Editing a minibinder against a Flavobacteriales protein

The target is a pyridoxamine 5'-phosphate oxidase family protein from Flavobacteriales.

Target sequence: MKLTAEIKDSLSTSVLCWLATSSAENIPNVSPKEIFSYFENDSIIVANIASPQTVRNIKQNKNVCISFIDILKQKGFQLKGTAEVIEKSSSEFSKMENILTS

Starting binder: SAEDVDGLLLSRAEALSALRSGEGGPIVVRIVPDLVDEYERVPSDDPDEIVFVVRRFRLDDDDDDDEEVFVYRFRRQ

In silico complex, binder last:
Amino acid sequence: MKLTAEIKDSLSTSVLCWLATSSAENIPNVSPKEIFSYFENDSIIVANIASPQTVRNIKQNKNVCISFIDILKQKGFQLKGTAEVIEKSSSEFSKMENILTS
Amino acid sequence: SAEDVDGLLLSRAEALSALRSGEGGPIVVRIVPDLVDEYERVPSDDPDEIVFVVRRFRLDDDDDDDEEVFVYRFRRQ
């Protein structure tokens, strides 16, 4: 089973999601994300802008949590996963940037 | 220090402009399928009662019998 239609719908109607990360010293960080989408039925991509602690945390500890809520429906999700920062030199960068900017 | 701080909350239009100008970049999160929580406020027959339901389940588990459901009930003051 991949991401359900209900999760995809909730992502699409949410104004923000919140990306939680931790440092190697287990200090948590939570950063709001304004542009995001489901990706390849098992993933979520987010635009990370002006969020350097998020990047440093992920490079030391890939474990993350994404939270999002539809406040009108009073329904939400907490999804856990592993994160990767996609560098400009990656062959995937242009594809993912196009998804985020469309 | 300031370089350690995640601080900006942009409008969607501002965030889009930043991306198009080459600021920032994508982060991909691969979801762990057995760590999903869904929470929802549901209607109650009693207008003074607030009911929340939390469902904990696995995305890749063909056996949905492992879904756990938690119901929390509160009274309005």

All structures and outcomes here are a model's predictions rather than measurements, and real binding may differ.

The first candidate made the edit L59Y in a binder loop, where leucine rested against the target's Met1 and Leu3. It ranked about level with the starting design, which remained the parent, the design used for further edits. Tyrosine kept only Met1, suggesting that the Leu3 contact mattered little.

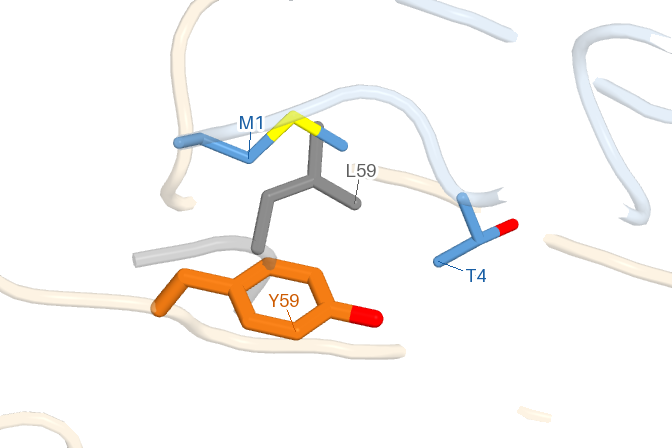
L59Y near target Met1 and Thr4, with the old side chain gray, the new one orange and target residues blue. Only one of the repeated predictions is pictured each time, with dashes for its possible hydrogen bonds; the text follows the consensus of the predictions, so the two can differ.

Y39H changed a tyrosine in the binder's first strand that hydrogen-bonded to target Ser67 and lay against Ile69, Gly76 and Phe77. Predicted binding was stronger, and this became the parent. Histidine touched target Lys75 and Gly76, keeping the backbone bond to Gly76. Farther along, the strand changed register, meaning which residues pair across the interface: binder Ile27 now bonded to target Asn48, and binder Val28 to target Ile86. The smaller ring may have allowed this realignment.

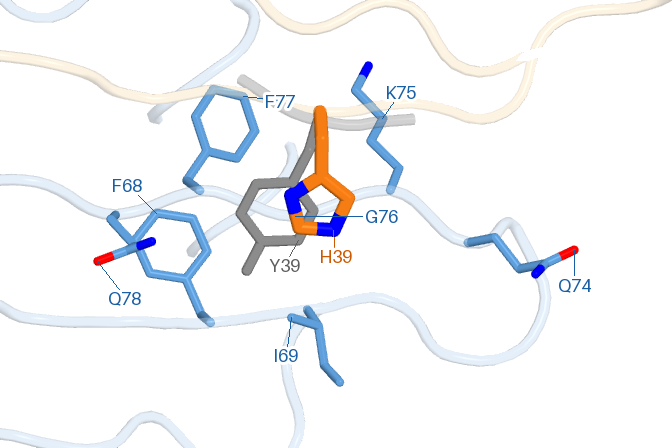
Y39H beside target Ile69, Lys75, Gly76 and Phe77.

Next came I31W+V36F+E40W. Binder Ile31 had nestled against target Leu19, Val46 and Val64, binder Val36 against target Ile7, Phe77 and Leu79, and binder Glu40 formed a salt bridge with target Lys75. The candidate ranked far lower. Trp31 left its hydrophobic cluster, Phe36 retained only Leu79, and the salt bridge vanished. The strand slipped toward its original register, perhaps because the large rings did not fit.

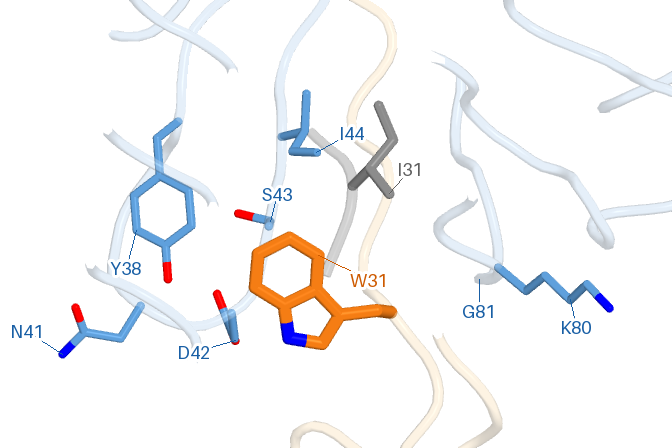
I31W with target Asp42, Ser43 and Ile44.

In R12Q+L16P+L59F, binder helix residues Arg12 and Leu16 had both touched target Ile35, with Leu16 also reaching Thr101, while binder Leu59 grazed the target's N-terminus. By the model, this candidate was less likely to bind. Phe59 settled against target Met1, Lys2, Leu3 and Asp42, but both helix positions largely lost contact. Proline, which lacks a backbone NH, may also have disturbed the helix.

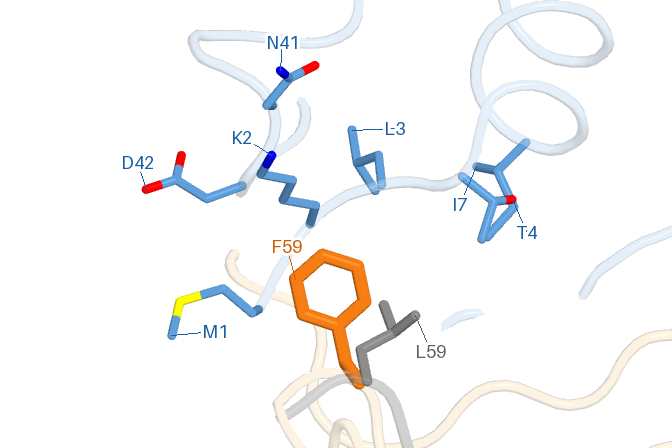
L59F among target Met1, Lys2, Leu3 and Asp42.

G22W+P33D+R41Y replaced a glycine that brushed target Lys88, a proline lying on target Leu3 and Leu79, and an arginine hydrogen-bonded to target Gln74. Predicted binding was much weaker. The pose shifted, with Trp22 reaching target Asn48, Asp33 losing both leucines, and Tyr41 losing the side-chain hydrogen bond. Placing a charge beside leucines was plausibly costly, though that edit was not tested alone.

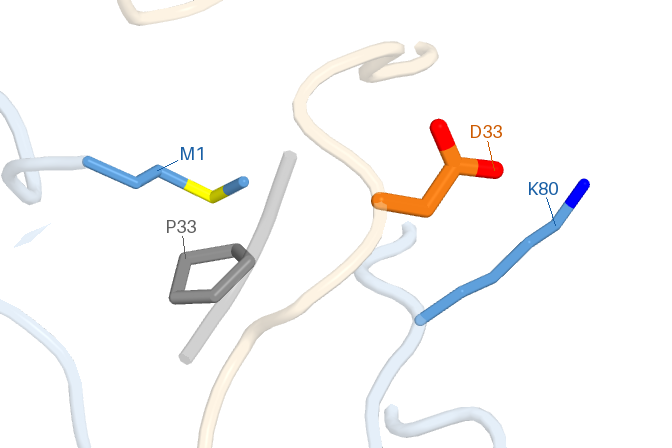
P33D near target Met1 and Lys80.

A15I+L35W+R41K altered binder residues that touched, respectively, target Glu34 and Ile35, Lys80, and Gln74. It ranked below the parent. Ile15 added target Ile49 and Lys41 preserved the Gln74 contacts, but Trp35 held Lys80 only through the backbone. Losing leucine's packing against that lysine may have contributed.

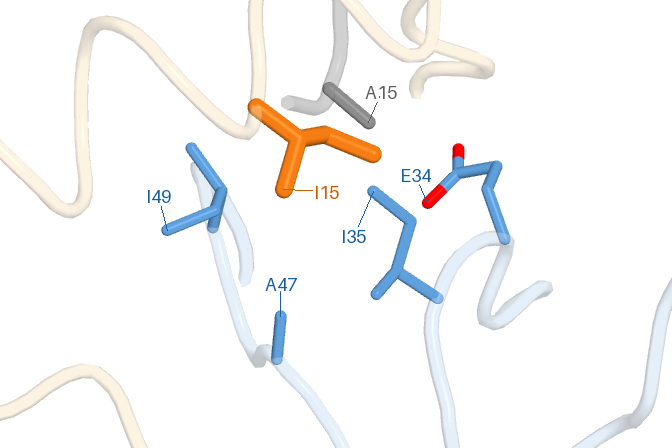
A15I facing target Glu34, Ile35 and Ile49.

G25I changed a binder loop glycine that had no lasting target contact. The model rated binding less likely. Isoleucine lay against target Val85, Ile86 and Glu87, but took over the backbone bond to Asn48 from binder Ile27, while binder Pro26 took Ile86 from Val28. This return toward the original register probably outweighed the added packing.

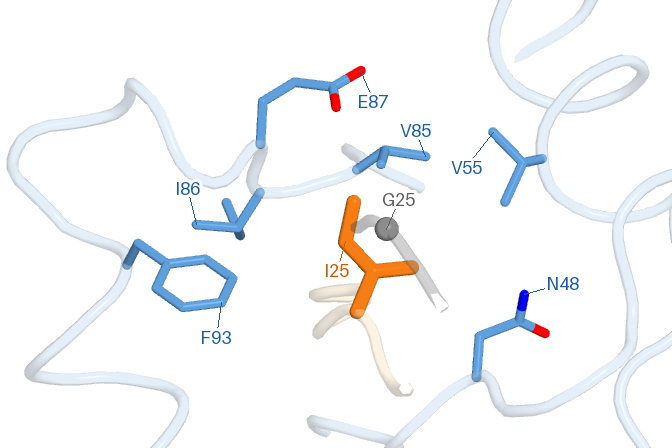
G25I with target Asn48, Val85, Ile86 and Glu87.

Before L19R+H39N+R41S, binder Leu19 touched target Ala47, Glu97 and Thr101, binder His39 touched target Lys75 and Gly76, and binder Arg41 bonded to target Gln74. Predicted binding weakened. Arg19 gained a salt bridge with Glu97, but Asn39 lost Lys75 and Ser41 lost the side-chain bond to Gln74. The shorter side chains may have left this end of the strand poorly supported.

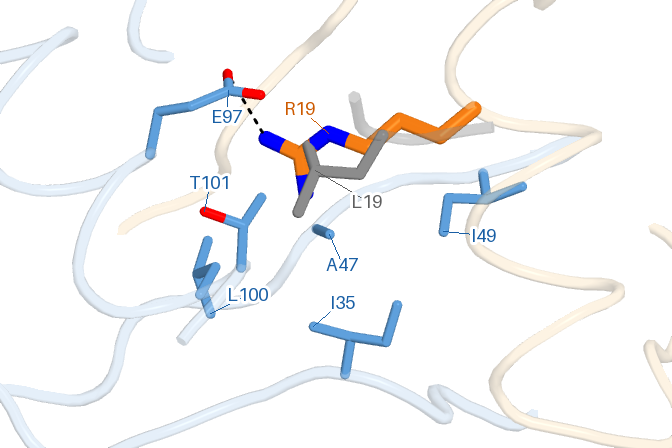
L19R near target Ala47, Ile49 and Glu97.

L9Q+A15I+L35K edited a loop leucine resting on target Leu16, Pro32 and Glu34, the alanine beside target Glu34 and Ile35, and the leucine on target Lys80. The candidate ranked lower. Gln9 lost contact, Ile15 added no partner, and Lys35 kept only its backbone bond. Polar glutamine probably suited the leucine and proline patch poorly, and the two lysines may have repelled each other.

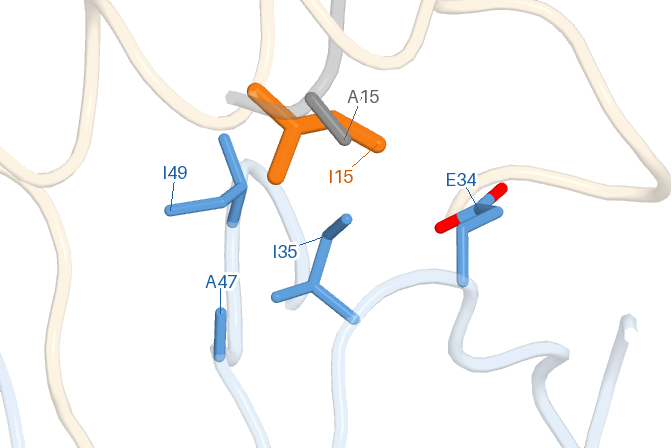
A15I beside target Glu34, Ile35 and Ala47.

Then came D6Y+I27Q+R30T. Binder Asp6 had hydrogen-bonded to target Asn29, Thr54 and the backbone of Gln53 and Thr54. Binder Ile27 paired with target Asn48, and binder Arg30 bonded to target Asp42 and Ser43. Binding was less likely, by the model. Tyr6 moved to target Trp18 and Pro32, and Thr30 lost the Asp42 salt bridge and the Ser43 bond. Gln27's extra bond to Asn48 apparently could not replace these polar anchors.

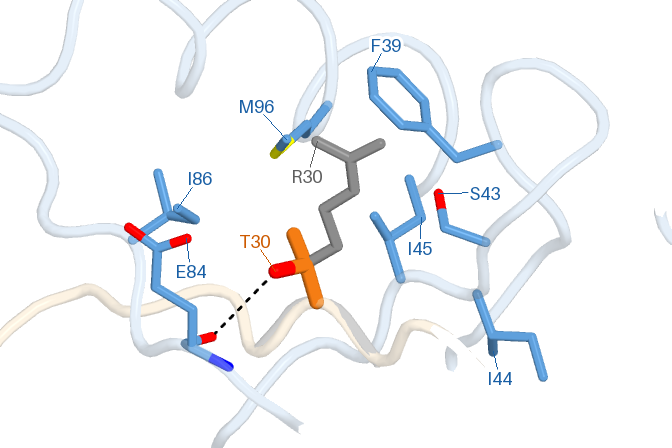
R30T among target Ser43, Ile45, Glu84 and Ile86.

R20P+L35K+V36L replaced a helix arginine bonded to the backbone of target Thr101, the leucine on target Lys80, and the valine among target Ile7, Phe77 and Leu79. This ranked far below the parent. Pro20 made no lasting contact, Lys35 lost its packing, and Leu36 kept only Leu79. A strained helix or the loss of a compact, strand-favoring valine could have contributed.

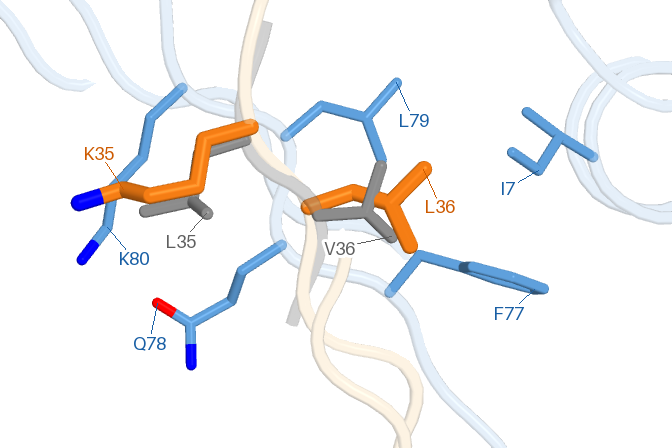
V36L and L35K with target Ile7, Phe77, Leu79 and Lys80.

E23R reversed the charge of a binder loop residue with no persistent target partner. Predicted binding was essentially unchanged, and the parent stayed. Arginine found no partner either, which likely explains the indifference.

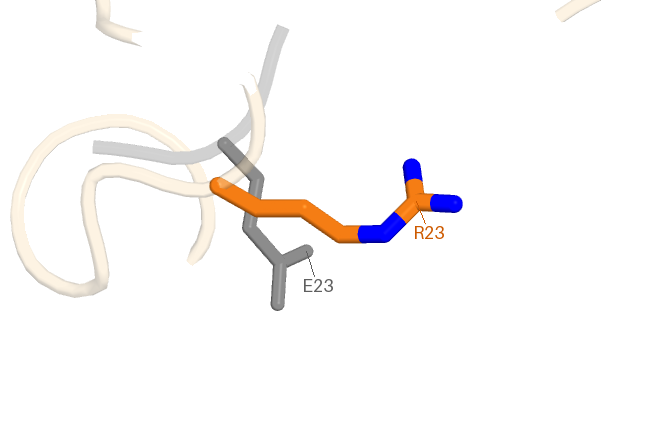
E23R, with no target residue near enough to draw.

G25I+I27V+E38L changed the free loop glycine, the isoleucine paired with target Asn48, and a glutamate that touched target Phe77 close to the negative Glu6. It ranked higher and became the parent, carrying Y39H along. Ile25 only grazed Asn48, while Val27 kept the register and added packing on target Asn48 and Val85. Leu38 lay against target Lys75 and Phe77, and binder Arg55 gained a salt bridge with Glu6. Since G25I alone had ranked lower, relieved repulsion or valine's fit seems the likelier explanation, though neither was isolated.

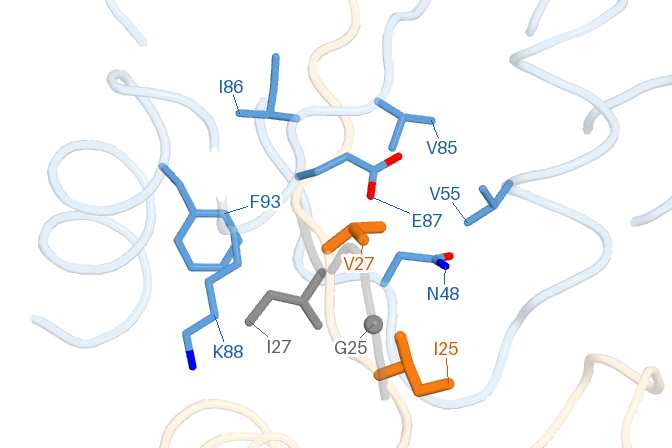
I27V and G25I near target Asn48, Val85 and Ile86.

In E3D+L8I+E40R, binder Glu3 had skimmed target Pro52, binder Leu8 had skimmed target Pro32, Glu34 and Ala50, and binder Glu40 was salt-bridged to target Lys75. Predicted binding fell sharply. Asp3 and Ile8 made little or no contact, while Arg40 stayed against Lys75 without the bridge. Turning attraction into repulsion there is a likely cause, even though the like-charge pairing with target Glu6 disappeared.

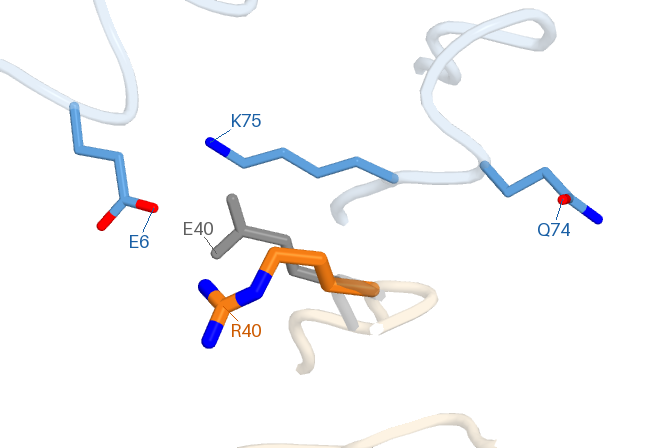
E40R beside target Glu6, Gln74 and Lys75.

D6N neutralized the binder aspartate bonded to target Asn29, Gln53 and Thr54. The model judged this less likely to bind. Despite its similar size, asparagine held no stable contact, and binder Asp4 lost its salt bridge with target Arg56, which binder Glu3 picked up. The site's hydrogen-bond donors appear to prefer a charged carboxylate.

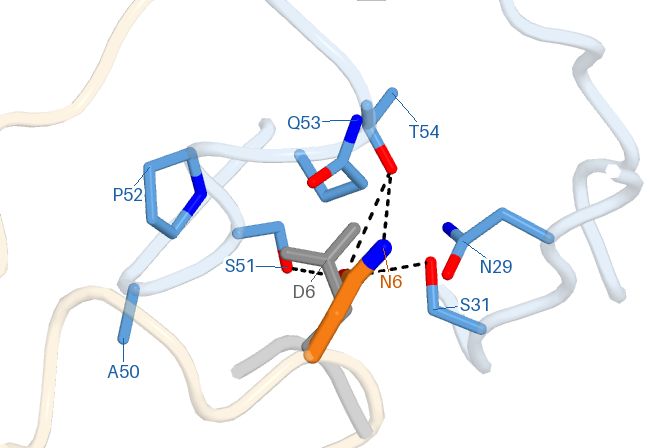
D6N with target Asn29, Ser51, Gln53 and Thr54.

F57Y added a hydroxyl to a ring in the binder's second strand that lightly touched target Thr4. It ranked about the same, so the parent was kept. Tyrosine only brushed target Thr4 and Ile7, probably too peripherally to matter.

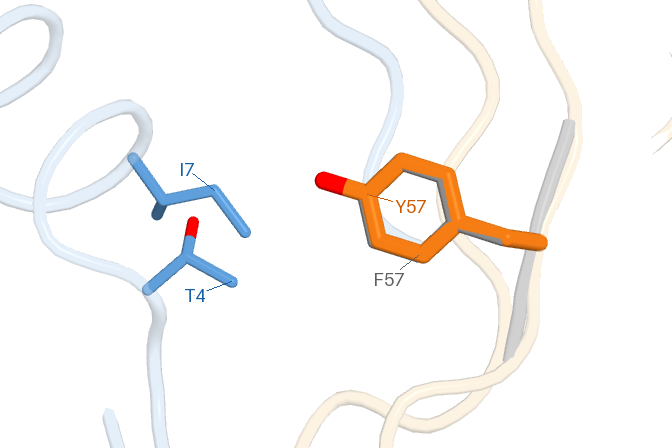
F57Y near target Thr4 and Ile7.

A18L+I31V+V32P edited an alanine on target Ile49, the isoleucine against target Leu19, Val64 and Ile66, and a valine whose backbone paired with target Thr82. Predicted binding was far weaker. Leu18 kept Ile49, but the pose shifted, Val31 left the cluster for target Leu79, and Pro32 lost the Thr82 bond. Proline cannot donate a backbone hydrogen bond, so it may have broken the strand pairing.

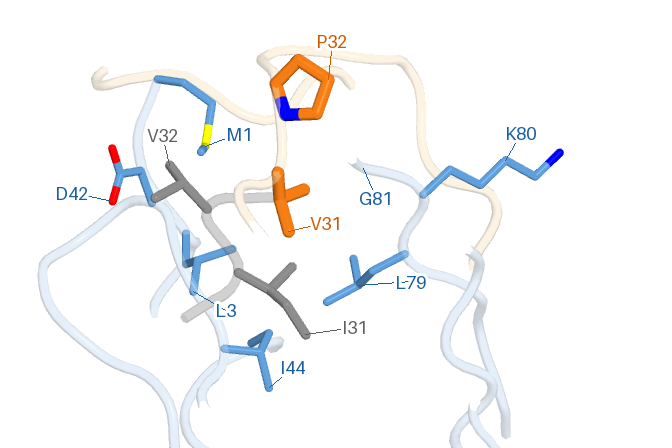
I31V and V32P with target Asp42, Leu79, Lys80 and Gly81.

The best design overall carried G25I+I27V+E38L+Y39H. It ranked far higher than the start, and its interface was predicted with confidence.

Final binder: SAEDVDGLLLSRAEALSALRSGEGIPVVVRIVPDLVDLHERVPSDDPDEIVFVVRRFRLDDDDDDDEEVFVYRFRRQ

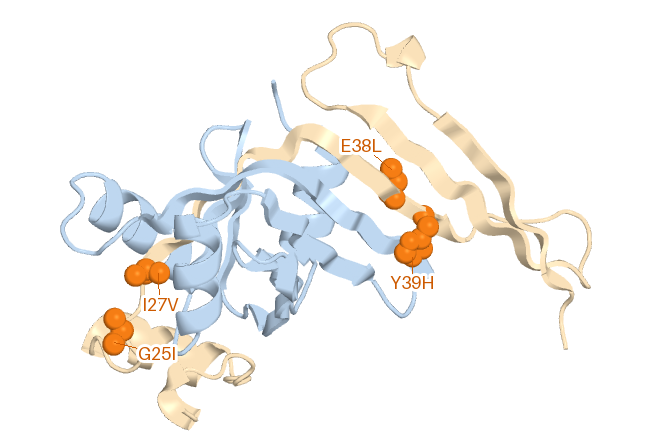
The final complex, with the target pale blue, the binder pale orange and changed side chains as orange spheres.

For this target, the predictions favor a long binder strand, residues 27 to 41, paired with the target's backbone in the register that appeared with His39. Single edits support histidine over tyrosine at 39, and aspartate over asparagine at 6, facing target Asn29, Gln53 and Thr54. Less directly, combined edits favor modest hydrophobic side chains at binder positions 27, 31, 33, 35, 36 and 38, with binder Arg30 near target Asp42 and binder Glu40 near target Lys75. Outside the strand, they favor leucines at binder positions 9 and 16, covering target Pro32 and Ile35.

The predictions argue against bulky aromatics at binder positions 31 and 36, new prolines in the helix or paired strand, and positive charges facing the target's lysines. Binder positions 23, 57 and 59 tolerated the single edits tried, and added contacts did not appear to compensate for a slipped register.